A YgiT-type zinc finger and a nanobody, one variant at a time

Our target was a YgiT-type zinc finger protein from Paenibacillus, possibly just one domain of it.

Target sequence: MENFVPIKCFQCGAHNLLKVNWFYRDKDGTLISDKIPAYECQNCGEHTFTRESHAASEAAYKAYTEKSNMR

Starting nanobody, numbered straight along the chain: QVQLVESGGGPVEAGGSLRLSCAASGRTSSIMSVAWFRQAPGKEREFLSVLRWGDGSTSIADSVKGRFTMSRDPAKITVYLQMNGLKPEDTAVYYCAASSFLGSGGETGRGFYLDWGQGTQVTVSS

Modelled complex:
């Protein structure tokens, strides 16, 4: 059984969130990661990002810039 | 963890101008974008603008476009919100917020930002 996420939607306050993979893209649309955890509000559709999300974004960006040879 | 401190709020007459500052300290190397929000009494927190740290580019909410501009001090971890043509409806607590994401799109939601300041009060009198 999958529990609902305990955090509430920061935009509308609803408690009905679904954990999804959020696609993190650079300004030009290039994919940085397709594995960023995010919580999608089933009431308003907004995404909430947690400490786990931000840690994942830092790691993903570091790997992305290393592959890009620090343009 | 990043600490954010807003300043520059206060009373101002309608039609006037005010410049808010947001100084960051702590784990500032994690900052990839910084945003301004505001919250009037009894209303939801409203996105105003975001600055992307790497290239200094900004996006401004339509409701304040043409009146508010966001900038940064290139020598410090400090961002500013220049507010011109102030109206009584601009009365609110103004917050800055920081994120580890680039802020390339979809950043208008408060859930995008991890670290928040305590806010500074702006009161616009008629």
């Amino acid at each position: 059984m999958e529990n609902f996420v305990p955090i509430k939607c920061f935009q509308c306050g609803a408690h009905n969130l679904l954990k999804v993979n959020w696609f993190y893209r650079d300004k030009d649309g290039t994919l940085i990661s397709d594995k960023i955890p995010a919580y999608e509000c089933q009431n308003c559709g907004e995404h909430t990002f947690t400490r786990e999300s931000h840690a994942a974004s830092e790691a993903a960006y570091k790997a992305y810039t290393e592959k890009s040879n620090m343009r | 963890q990043v600490q954010l401190v807003e300043s520059g709020g206060g009373p101002v007459e309608a039609g006037g101008s005010l410049r808010l500052s947001c100084a960051a300290s702590g784990r500032t190397s994690s900052i990839m974008s910084v945003a301004w929000f505001r919250q009037a009494p009894g209303k939801e927190r409203e996105f105003l603008s975001v600055l992307r740290w790497g290239d200094g580019s900004t996006s401004i909410a339509d409701s304040v476009k043409g009146r508010f501009t966001m900038s940064r001090d290139p020598a410090k971890i400090t961002v500013y919100l220049q507010m011109n043509g102030l109206k009584p409806e601009d009365t609110a607590v103004y917050y800055c917020a920081a994120s580890s994401f680039l802020g390339s799109g979809g950043e208008t939601g408060r859930g995008f930002y991890l670290d928040w300041g305590q806010g500074t009060q702006v009161t616009v009198s008629s």

Everything here, structures and outcomes alike, was computed from a model's own score of the interface; nothing was measured in a lab.

We computed methionine 32 to leucine plus serine 104 to tyrosine against the starting design, and the result was strongly positive for predicted binding. Position 32 sits in the binder's first loop, and leucine kept methionine's contact with the target's Tyr61. In the third loop, Ser104 had used its side chain to hydrogen-bond the backbone of the target's Arg25. Tyr104 lay against the target's Asp26 and Lys27 instead, and its larger surface probably helped, though the two swaps were not separated. Both carried forward into the current lead.

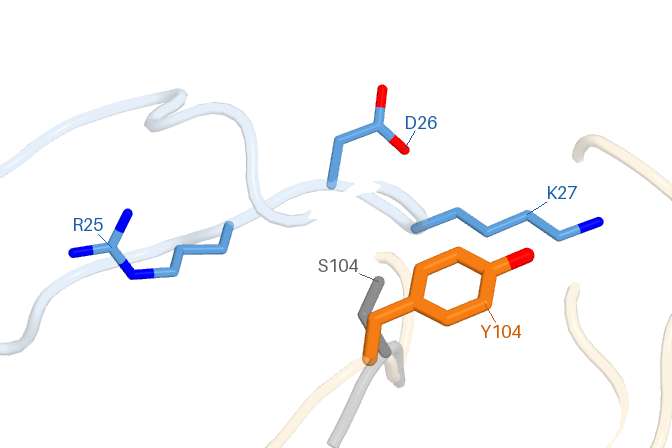
Serine 104 to tyrosine near the target's Arg25, Asp26 and Lys27, with the old side chain in gray, the new one in orange and the target in blue. Only one of the repeated predictions is pictured each time, with dashes for its possible hydrogen bonds; the text follows the consensus of the predictions, so the two can differ.

For serine 30 to lysine with glycine 111 to aspartate, predicted binding to the target was lower than for the current lead. Lys30, in the first loop, formed a salt bridge with the target's Glu58, but the binder's Arg27 lost its own bridge to that same residue. Asp111, in the third loop, touched the target's Thr48 and Phe49 and gained hydrogen bonds, while Ser100 lost its backbone hydrogen bond to the target's His54. One plausible reading is that the new charge replaced an old contact rather than adding to it. The lead stayed.

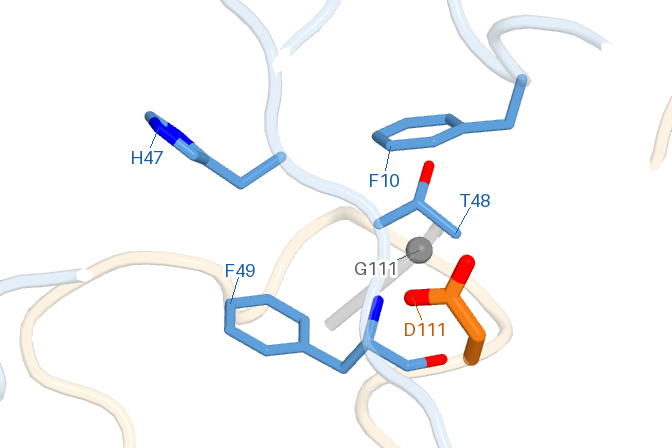
Glycine 111 to aspartate, with the target's Phe10, His47, Thr48 and Phe49.

Against the target, the variant with phenylalanine 101 to valine and leucine 102 to tyrosine was predicted to perform far worse than the current lead. In the lead, Phe101 reached into a largely aromatic patch of the target: Trp22, Tyr24, Ile36, Phe49, Ser53, His54 and Ser57. Its neighbor Leu102 touched the target's Tyr24, Asp26 and Tyr61, and its backbone hydrogen-bonded Tyr24. The model could not place this variant with confidence, so its new contacts are unknown. Valine is smaller and not aromatic, which may have left that patch poorly filled. Neither swap was kept.

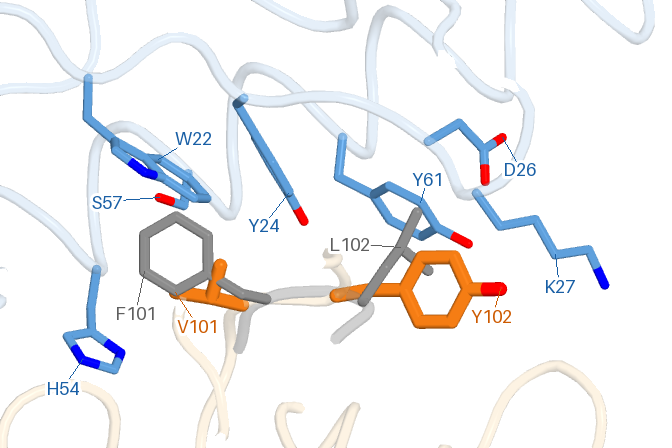
Phenylalanine 101 to valine and leucine 102 to tyrosine, among target residues including Trp22, Tyr24, His54 and Tyr61.

As a result of leucine 32 to asparagine and tyrosine 104 to valine, predicted affinity toward the target was lost, by a clear but not extreme amount. Both new side chains still met the same target residues: Asn32 touched Tyr61, and Val104 touched Asp26 and Lys27. Ser100, however, no longer rested against the target's Glu58. Asparagine is more polar than leucine and valine smaller than tyrosine, so the surviving contacts were probably poorer ones. The current lead was unchanged.

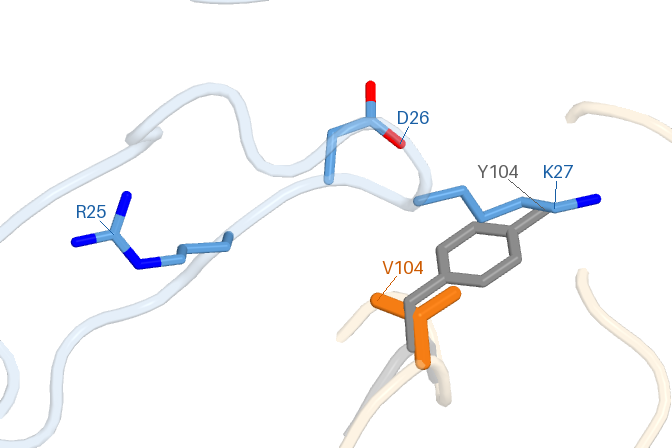
Tyrosine 104 to valine beside the target's Arg25, Asp26 and Lys27.

With leucine 32 to isoleucine and leucine 102 to phenylalanine in place, predicted binding was much weaker than for the current lead. Leu32 had touched the target's Tyr61, and Leu102 had met that residue too, along with Tyr24 and Asp26. All three side chains at issue are greasy, so loss of hydrophobic character cannot be the reason. The shape may have mattered, but the model gave no trustworthy placement to check. We went on with the lead as it was.

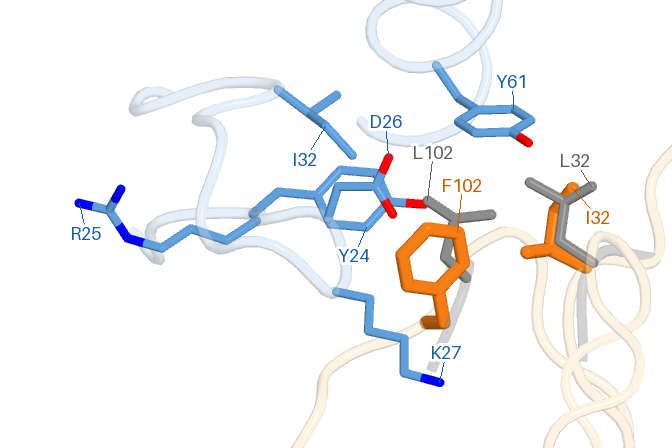
Leucine 32 to isoleucine and leucine 102 to phenylalanine, with the target's Tyr24, Asp26 and Tyr61 among those drawn.

Following tyrosine 104 to threonine and glycine 105 to arginine, the complex with the target was predicted to be far less stable. Tyr104 had covered the target's Asp26 and Lys27, while Gly105 only grazed Trp22. Threonine offers much less surface than tyrosine, and arginine brings bulk and positive charge close to the target's own Arg25 and Lys27. Either could have hurt, but the pose was too uncertain to tell. The lead held.

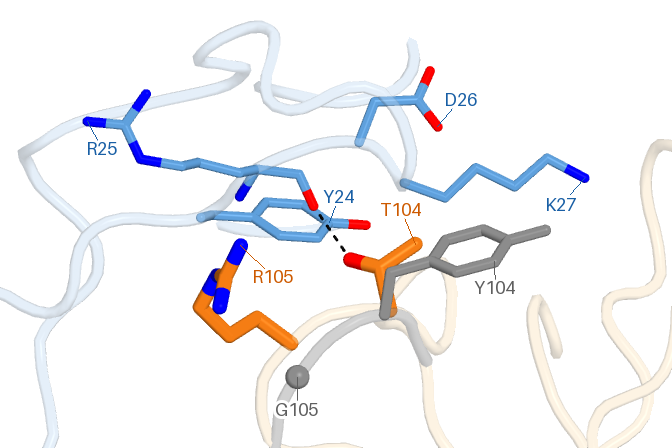
Tyrosine 104 to threonine and glycine 105 to arginine, with the target's Tyr24, Arg25, Asp26 and Lys27.

We computed arginine 110 to tyrosine plus tyrosine 113 to asparagine against the current lead; the result was strongly negative for predicted binding. Both positions are in the third loop. The binder's Arg110 had rested against the target's Phe10, and Tyr113 had made only slight contact with His54. An aromatic side chain might have been expected to suit Phe10, so the old contacts do not explain the fall, and the variant had no reliable pose. Neither swap went forward.

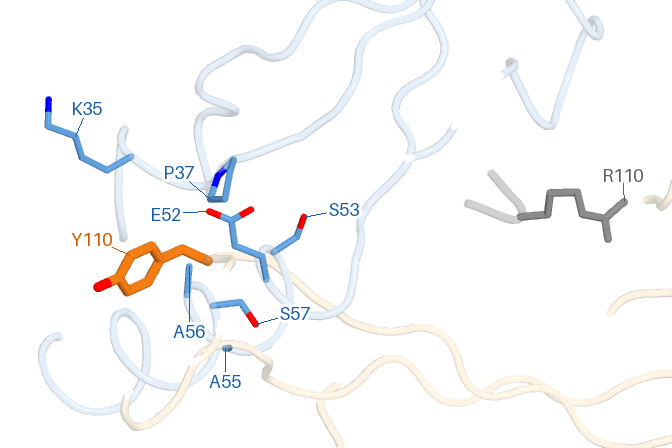
Arginine 110 to tyrosine, the variant laid onto the earlier design's pose, with target residues including Lys35, Pro37, Glu52 and Ser53.

For arginine 27 to tyrosine with leucine 102 to asparagine, predicted binding to the target was lower. Arg27, in the binder's first loop, had a salt bridge with the target's Glu58; Tyr27 had only a hydrogen bond to it. Asn102 kept the backbone hydrogen bond to Tyr24 and added a side-chain one to the backbone of the target's Arg25, but gave up Asp26 and Tyr61. Losing a charge pair and greasy contact together would fit the result. The current lead remained.

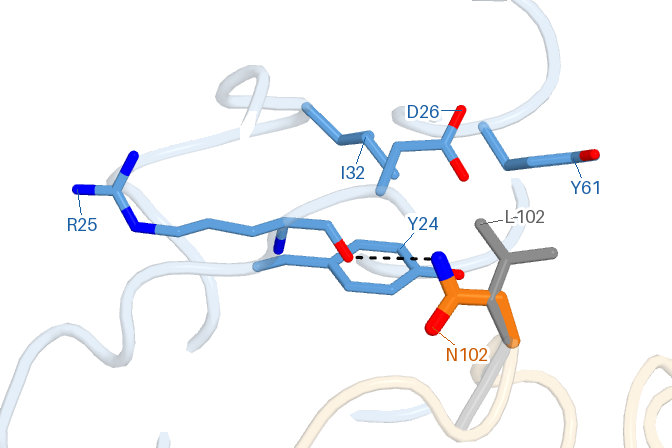
Leucine 102 to asparagine, with the target's Tyr24, Arg25, Asp26, Ile32 and Tyr61.

Against the target, the variant with tyrosine 104 to threonine and glycine 105 to serine was predicted to perform far worse than the current lead. Here position 105 received a small, uncharged side chain, in place of the arginine tried earlier beside the same threonine. The drop was large both times, which puts some suspicion on the loss of Tyr104's broad contact with Asp26 and Lys27. Without a dependable pose, it remains a suspicion. The lead stood.

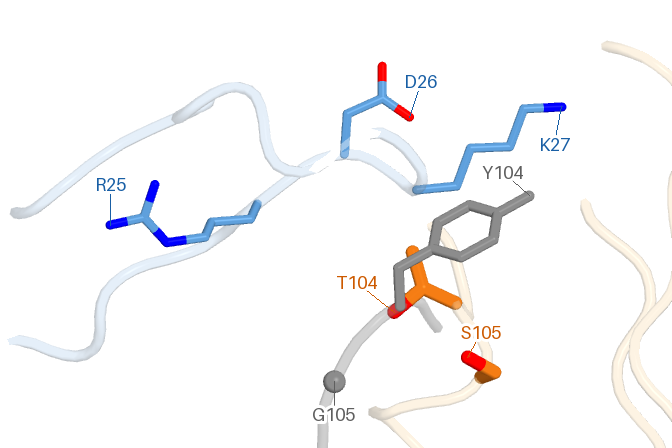
Tyrosine 104 to threonine and glycine 105 to serine, near the target's Arg25, Asp26 and Lys27.

As a result of phenylalanine 101 to leucine and tyrosine 104 to proline, much of the predicted affinity toward the target was lost. Leucine is greasy but lacks the aromatic ring that Phe101 had set among Trp22, Tyr24, Phe49 and their neighbors. Proline is smaller than tyrosine and also lacks a ring. Both swaps therefore gave up aromatic surface, a likely cost, though the model settled on no clear placement. Nothing was carried forward.

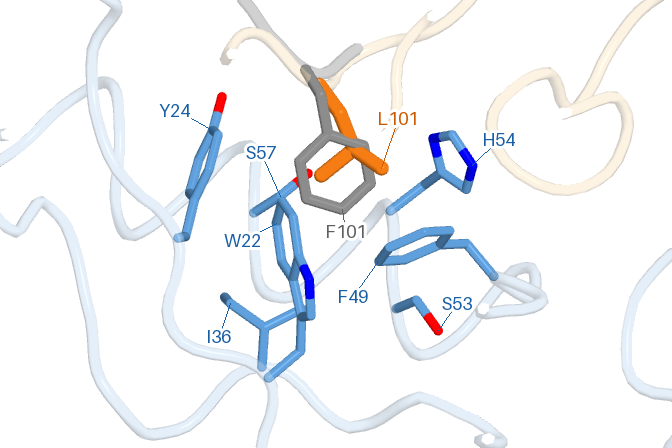
Phenylalanine 101 to leucine within the target's Trp22, Tyr24, Ile36, Phe49, Ser53, His54 and Ser57.

With aspartate 55 to asparagine and tyrosine 113 to aspartate in place, predicted binding was much weaker than for the current lead. Asp55, in the binder's second loop, had formed a salt bridge with the target's Lys27. Asparagine is nearly the same size but has no charge, so that bridge could not survive, which probably contributed. Tyr113 had barely met the target, and the new pose was unclear. The current lead was retained.

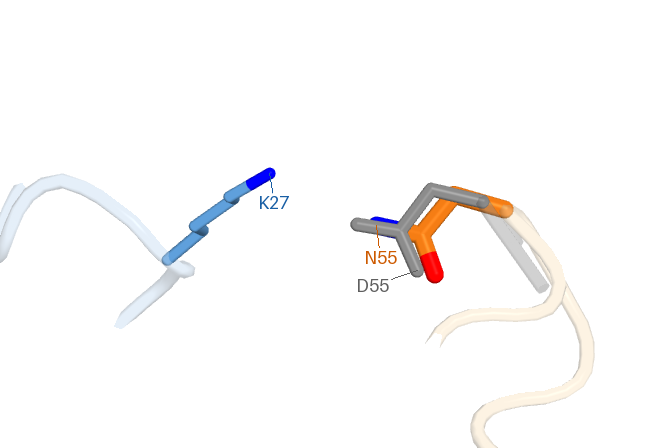
Aspartate 55 to asparagine, the variant laid onto the earlier design's pose, with the target's Lys27.

Following serine 30 to phenylalanine and glycine 105 to isoleucine, the complex with the target was predicted to be about equally stable. Phe30 now rested against the target's Glu58, and Ile105 brushed Trp22 and Arg25. Meanwhile Ser100 lost a hydrogen bond to the target's Ser57, and Tyr104 let go of Asp26. Small gains and losses may have canceled. With no improvement, the lead was kept.

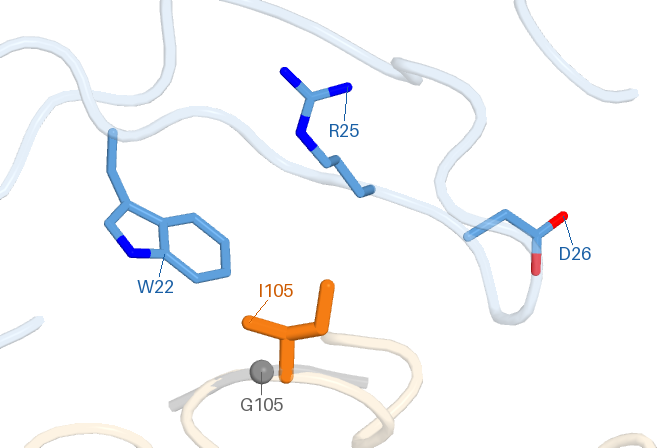
Glycine 105 to isoleucine, with the target's Trp22, Arg25 and Asp26.

We computed leucine 32 to methionine plus arginine 110 to methionine against the current lead, and the result was positive for predicted binding. The first swap restored the starting residue, which touched the target's Tyr61 just as leucine had. Met110 still rested against Phe10, as Arg110 had. An uncharged, greasy side chain may suit Phe10 better, but the contacts hardly changed and the swaps came together. Both joined the current lead.

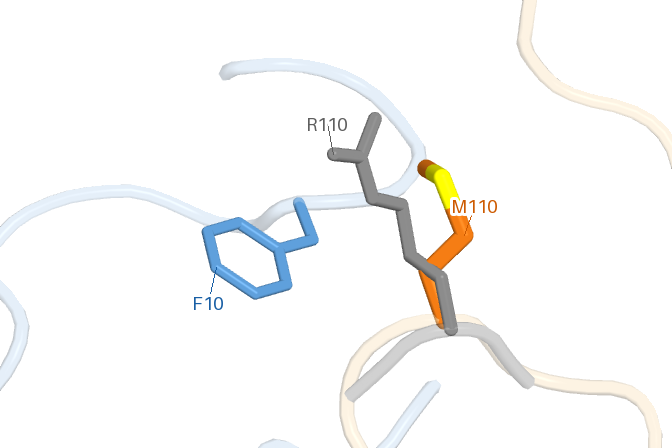
Arginine 110 to methionine against the target's Phe10.

For serine 99 to asparagine with phenylalanine 101 to serine, predicted binding to the target was far lower. Ser99 had only skimmed the target's His54. Phe101 was the larger change: serine is small and polar, a poor match for the aromatic patch around Trp22, Tyr24 and Phe49. That is the likelier cause, although the pose was not trustworthy. The lead was untouched.

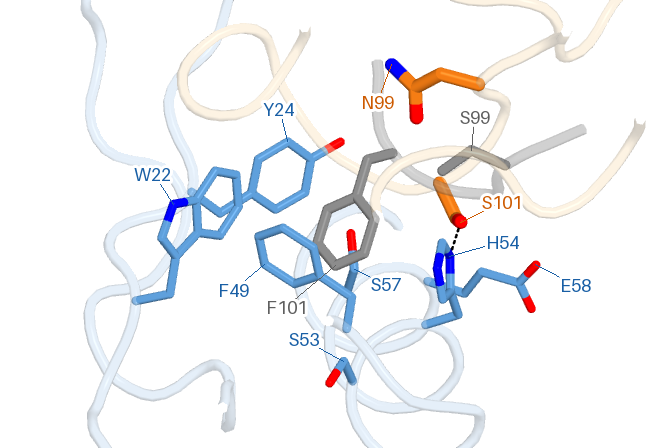
Serine 99 to asparagine and phenylalanine 101 to serine, with target residues including Trp22, Tyr24, Phe49 and His54.

Against the target, the variant with tyrosine 104 to threonine and methionine 110 to arginine was predicted to perform far worse than the current lead. Arg110 still met the target's Phe10, but Thr104 held no lasting contact with the target, and Ser100 came away from Glu58. Threonine was probably too small to replace tyrosine's cover over Asp26 and Lys27. Neither swap was adopted.

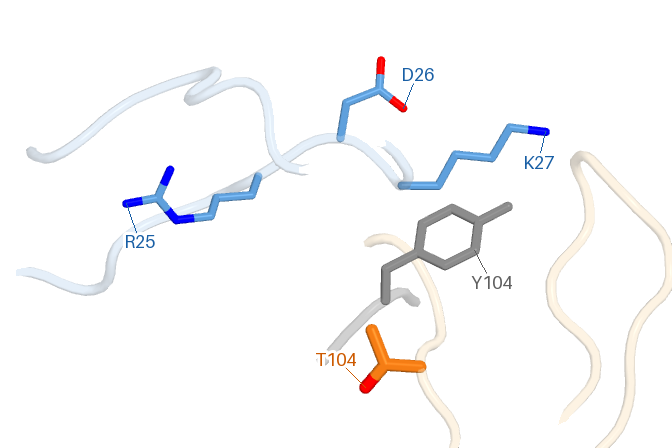
Tyrosine 104 to threonine, with the target's Arg25, Asp26 and Lys27.

As a result of serine 100 to tyrosine and phenylalanine 101 to methionine, predicted affinity toward the target was plainly lost. Ser100's side chain had hydrogen-bonded His54 and Ser57; Tyr100 kept only the backbone hydrogen bond to His54, plus contact with His54 and Glu58. Met101 still touched Tyr24, Phe49, His54 and Ser57 but dropped Trp22, Ile36 and Ser53. Fewer polar bonds and a thinner greasy contact would fit the loss. The lead remained.

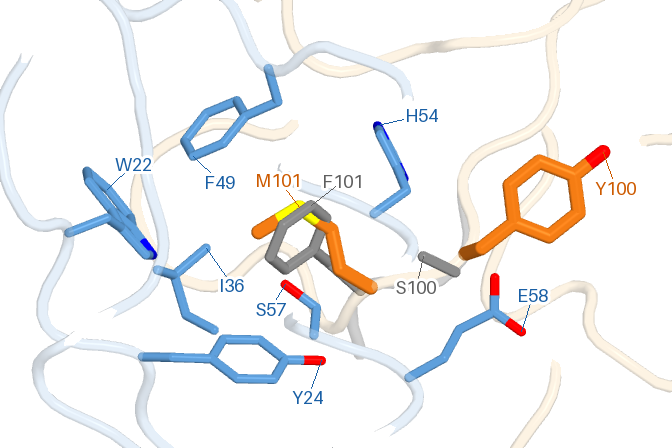
Serine 100 to tyrosine and phenylalanine 101 to methionine, with target residues including Trp22, Tyr24, His54 and Glu58.

With leucine 102 to phenylalanine and tyrosine 104 to proline in place, predicted binding was much weaker than for the current lead. Phe102 still met the target's Asp26 and Tyr61 but lost Tyr24, including the backbone hydrogen bond. Pro104 kept no steady contact, and the binder's Phe112 lost its backbone hydrogen bond to His54. The larger ring at 102 was perhaps too bulky for its place. The lead carried on.

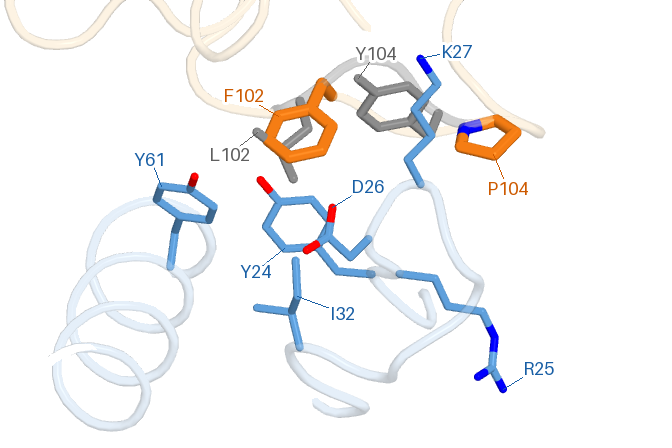
Leucine 102 to phenylalanine and tyrosine 104 to proline, with the target's Tyr24, Asp26, Lys27 and Tyr61 among those drawn.

Following phenylalanine 101 to tryptophan and leucine 102 to histidine, the complex with the target was predicted to be far less stable. Tryptophan keeps the aromatic character but is larger, and histidine is more polar than the leucine that had met Tyr24 and Tyr61. Size at one position, polarity at the other, or both may have been at fault; no firm pose settled it. The lead was not altered.

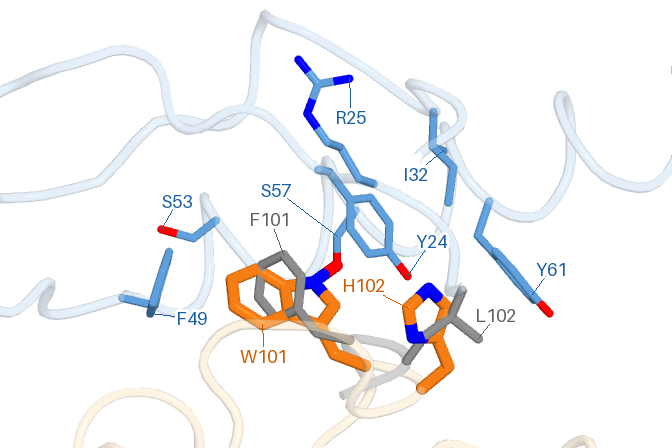
Phenylalanine 101 to tryptophan and leucine 102 to histidine, with target residues including Tyr24, Phe49, Ser57 and Tyr61.

We computed phenylalanine 101 to leucine plus glycine 111 to glutamate against the current lead; the result was strongly negative for predicted binding. Leucine again removed the ring from the aromatic patch. Gly111 had paired backbone to backbone with the target's Phe49, and glutamate added bulk and charge there. Both are plausible costs, but the uncertain pose could not divide them. The current lead stood.

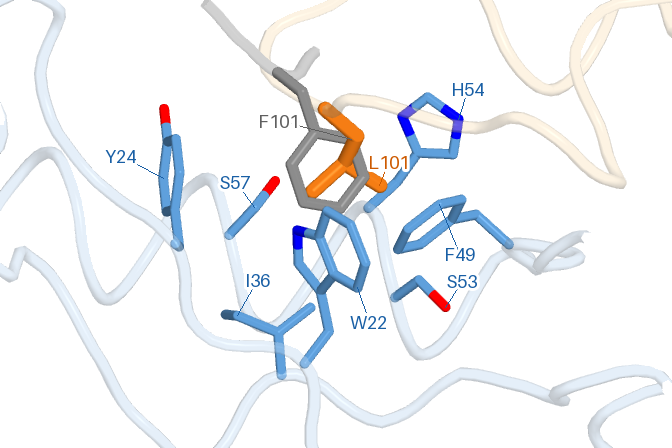
Phenylalanine 101 to leucine, with the target's Trp22, Tyr24, Ile36, Phe49, Ser53, His54 and Ser57.

That lead was the overall best, predicted to bind far better than the starting design, with moderate confidence in its interface. Since position 32 returned to methionine, it differs from the start only by Tyr104 and Met110.

Best design: QVQLVESGGGPVEAGGSLRLSCAASGRTSSIMSVAWFRQAPGKEREFLSVLRWGDGSTSIADSVKGRFTMSRDPAKITVYLQMNGLKPEDTAVYYCAASSFLGYGGETGMGFYLDWGQGTQVTVSS

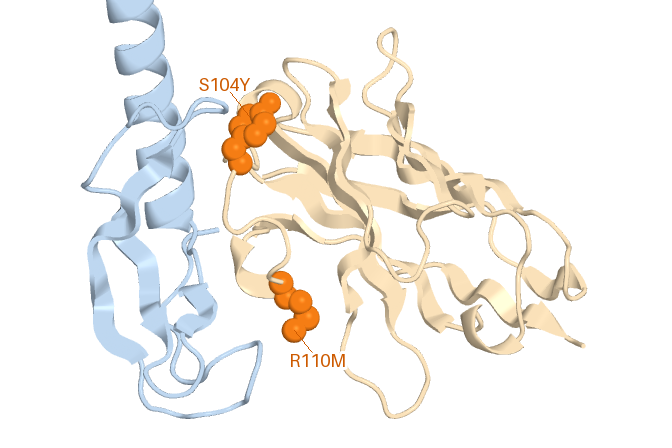
The whole final complex, with the target in pale blue, the binder in pale orange and the side chains that differ from the start as orange spheres.

So what does this target want from a binder? The predictions favor a third loop that does most of the work. At its center they favor phenylalanine at 101, set in the patch around Trp22, Tyr24 and Phe49. Valine, leucine, serine, methionine and tryptophan all appeared in weaker variants, though always with a partner swap. Next to it, leucine at 102 looks best for Tyr24 and Tyr61; tyrosine, phenylalanine, asparagine and histidine all came with losses. At 104, a broad tyrosine over Asp26 and Lys27 is favored, and valine, threonine and proline are best avoided. Methionine at 110 suits Phe10, with less certainty, and a small serine at 100 can hydrogen-bond His54 and Ser57.

Around that core, the predictions favor opposite charges: Arg27 for the target's Glu58, and Asp55 for its Lys27. Position 32 seems to want methionine or leucine against Tyr61, rather than asparagine or isoleucine. Glycine at 111 is safer than an acidic residue. Positions 99, 105 and 113 remain open, because their swaps were never tested alone.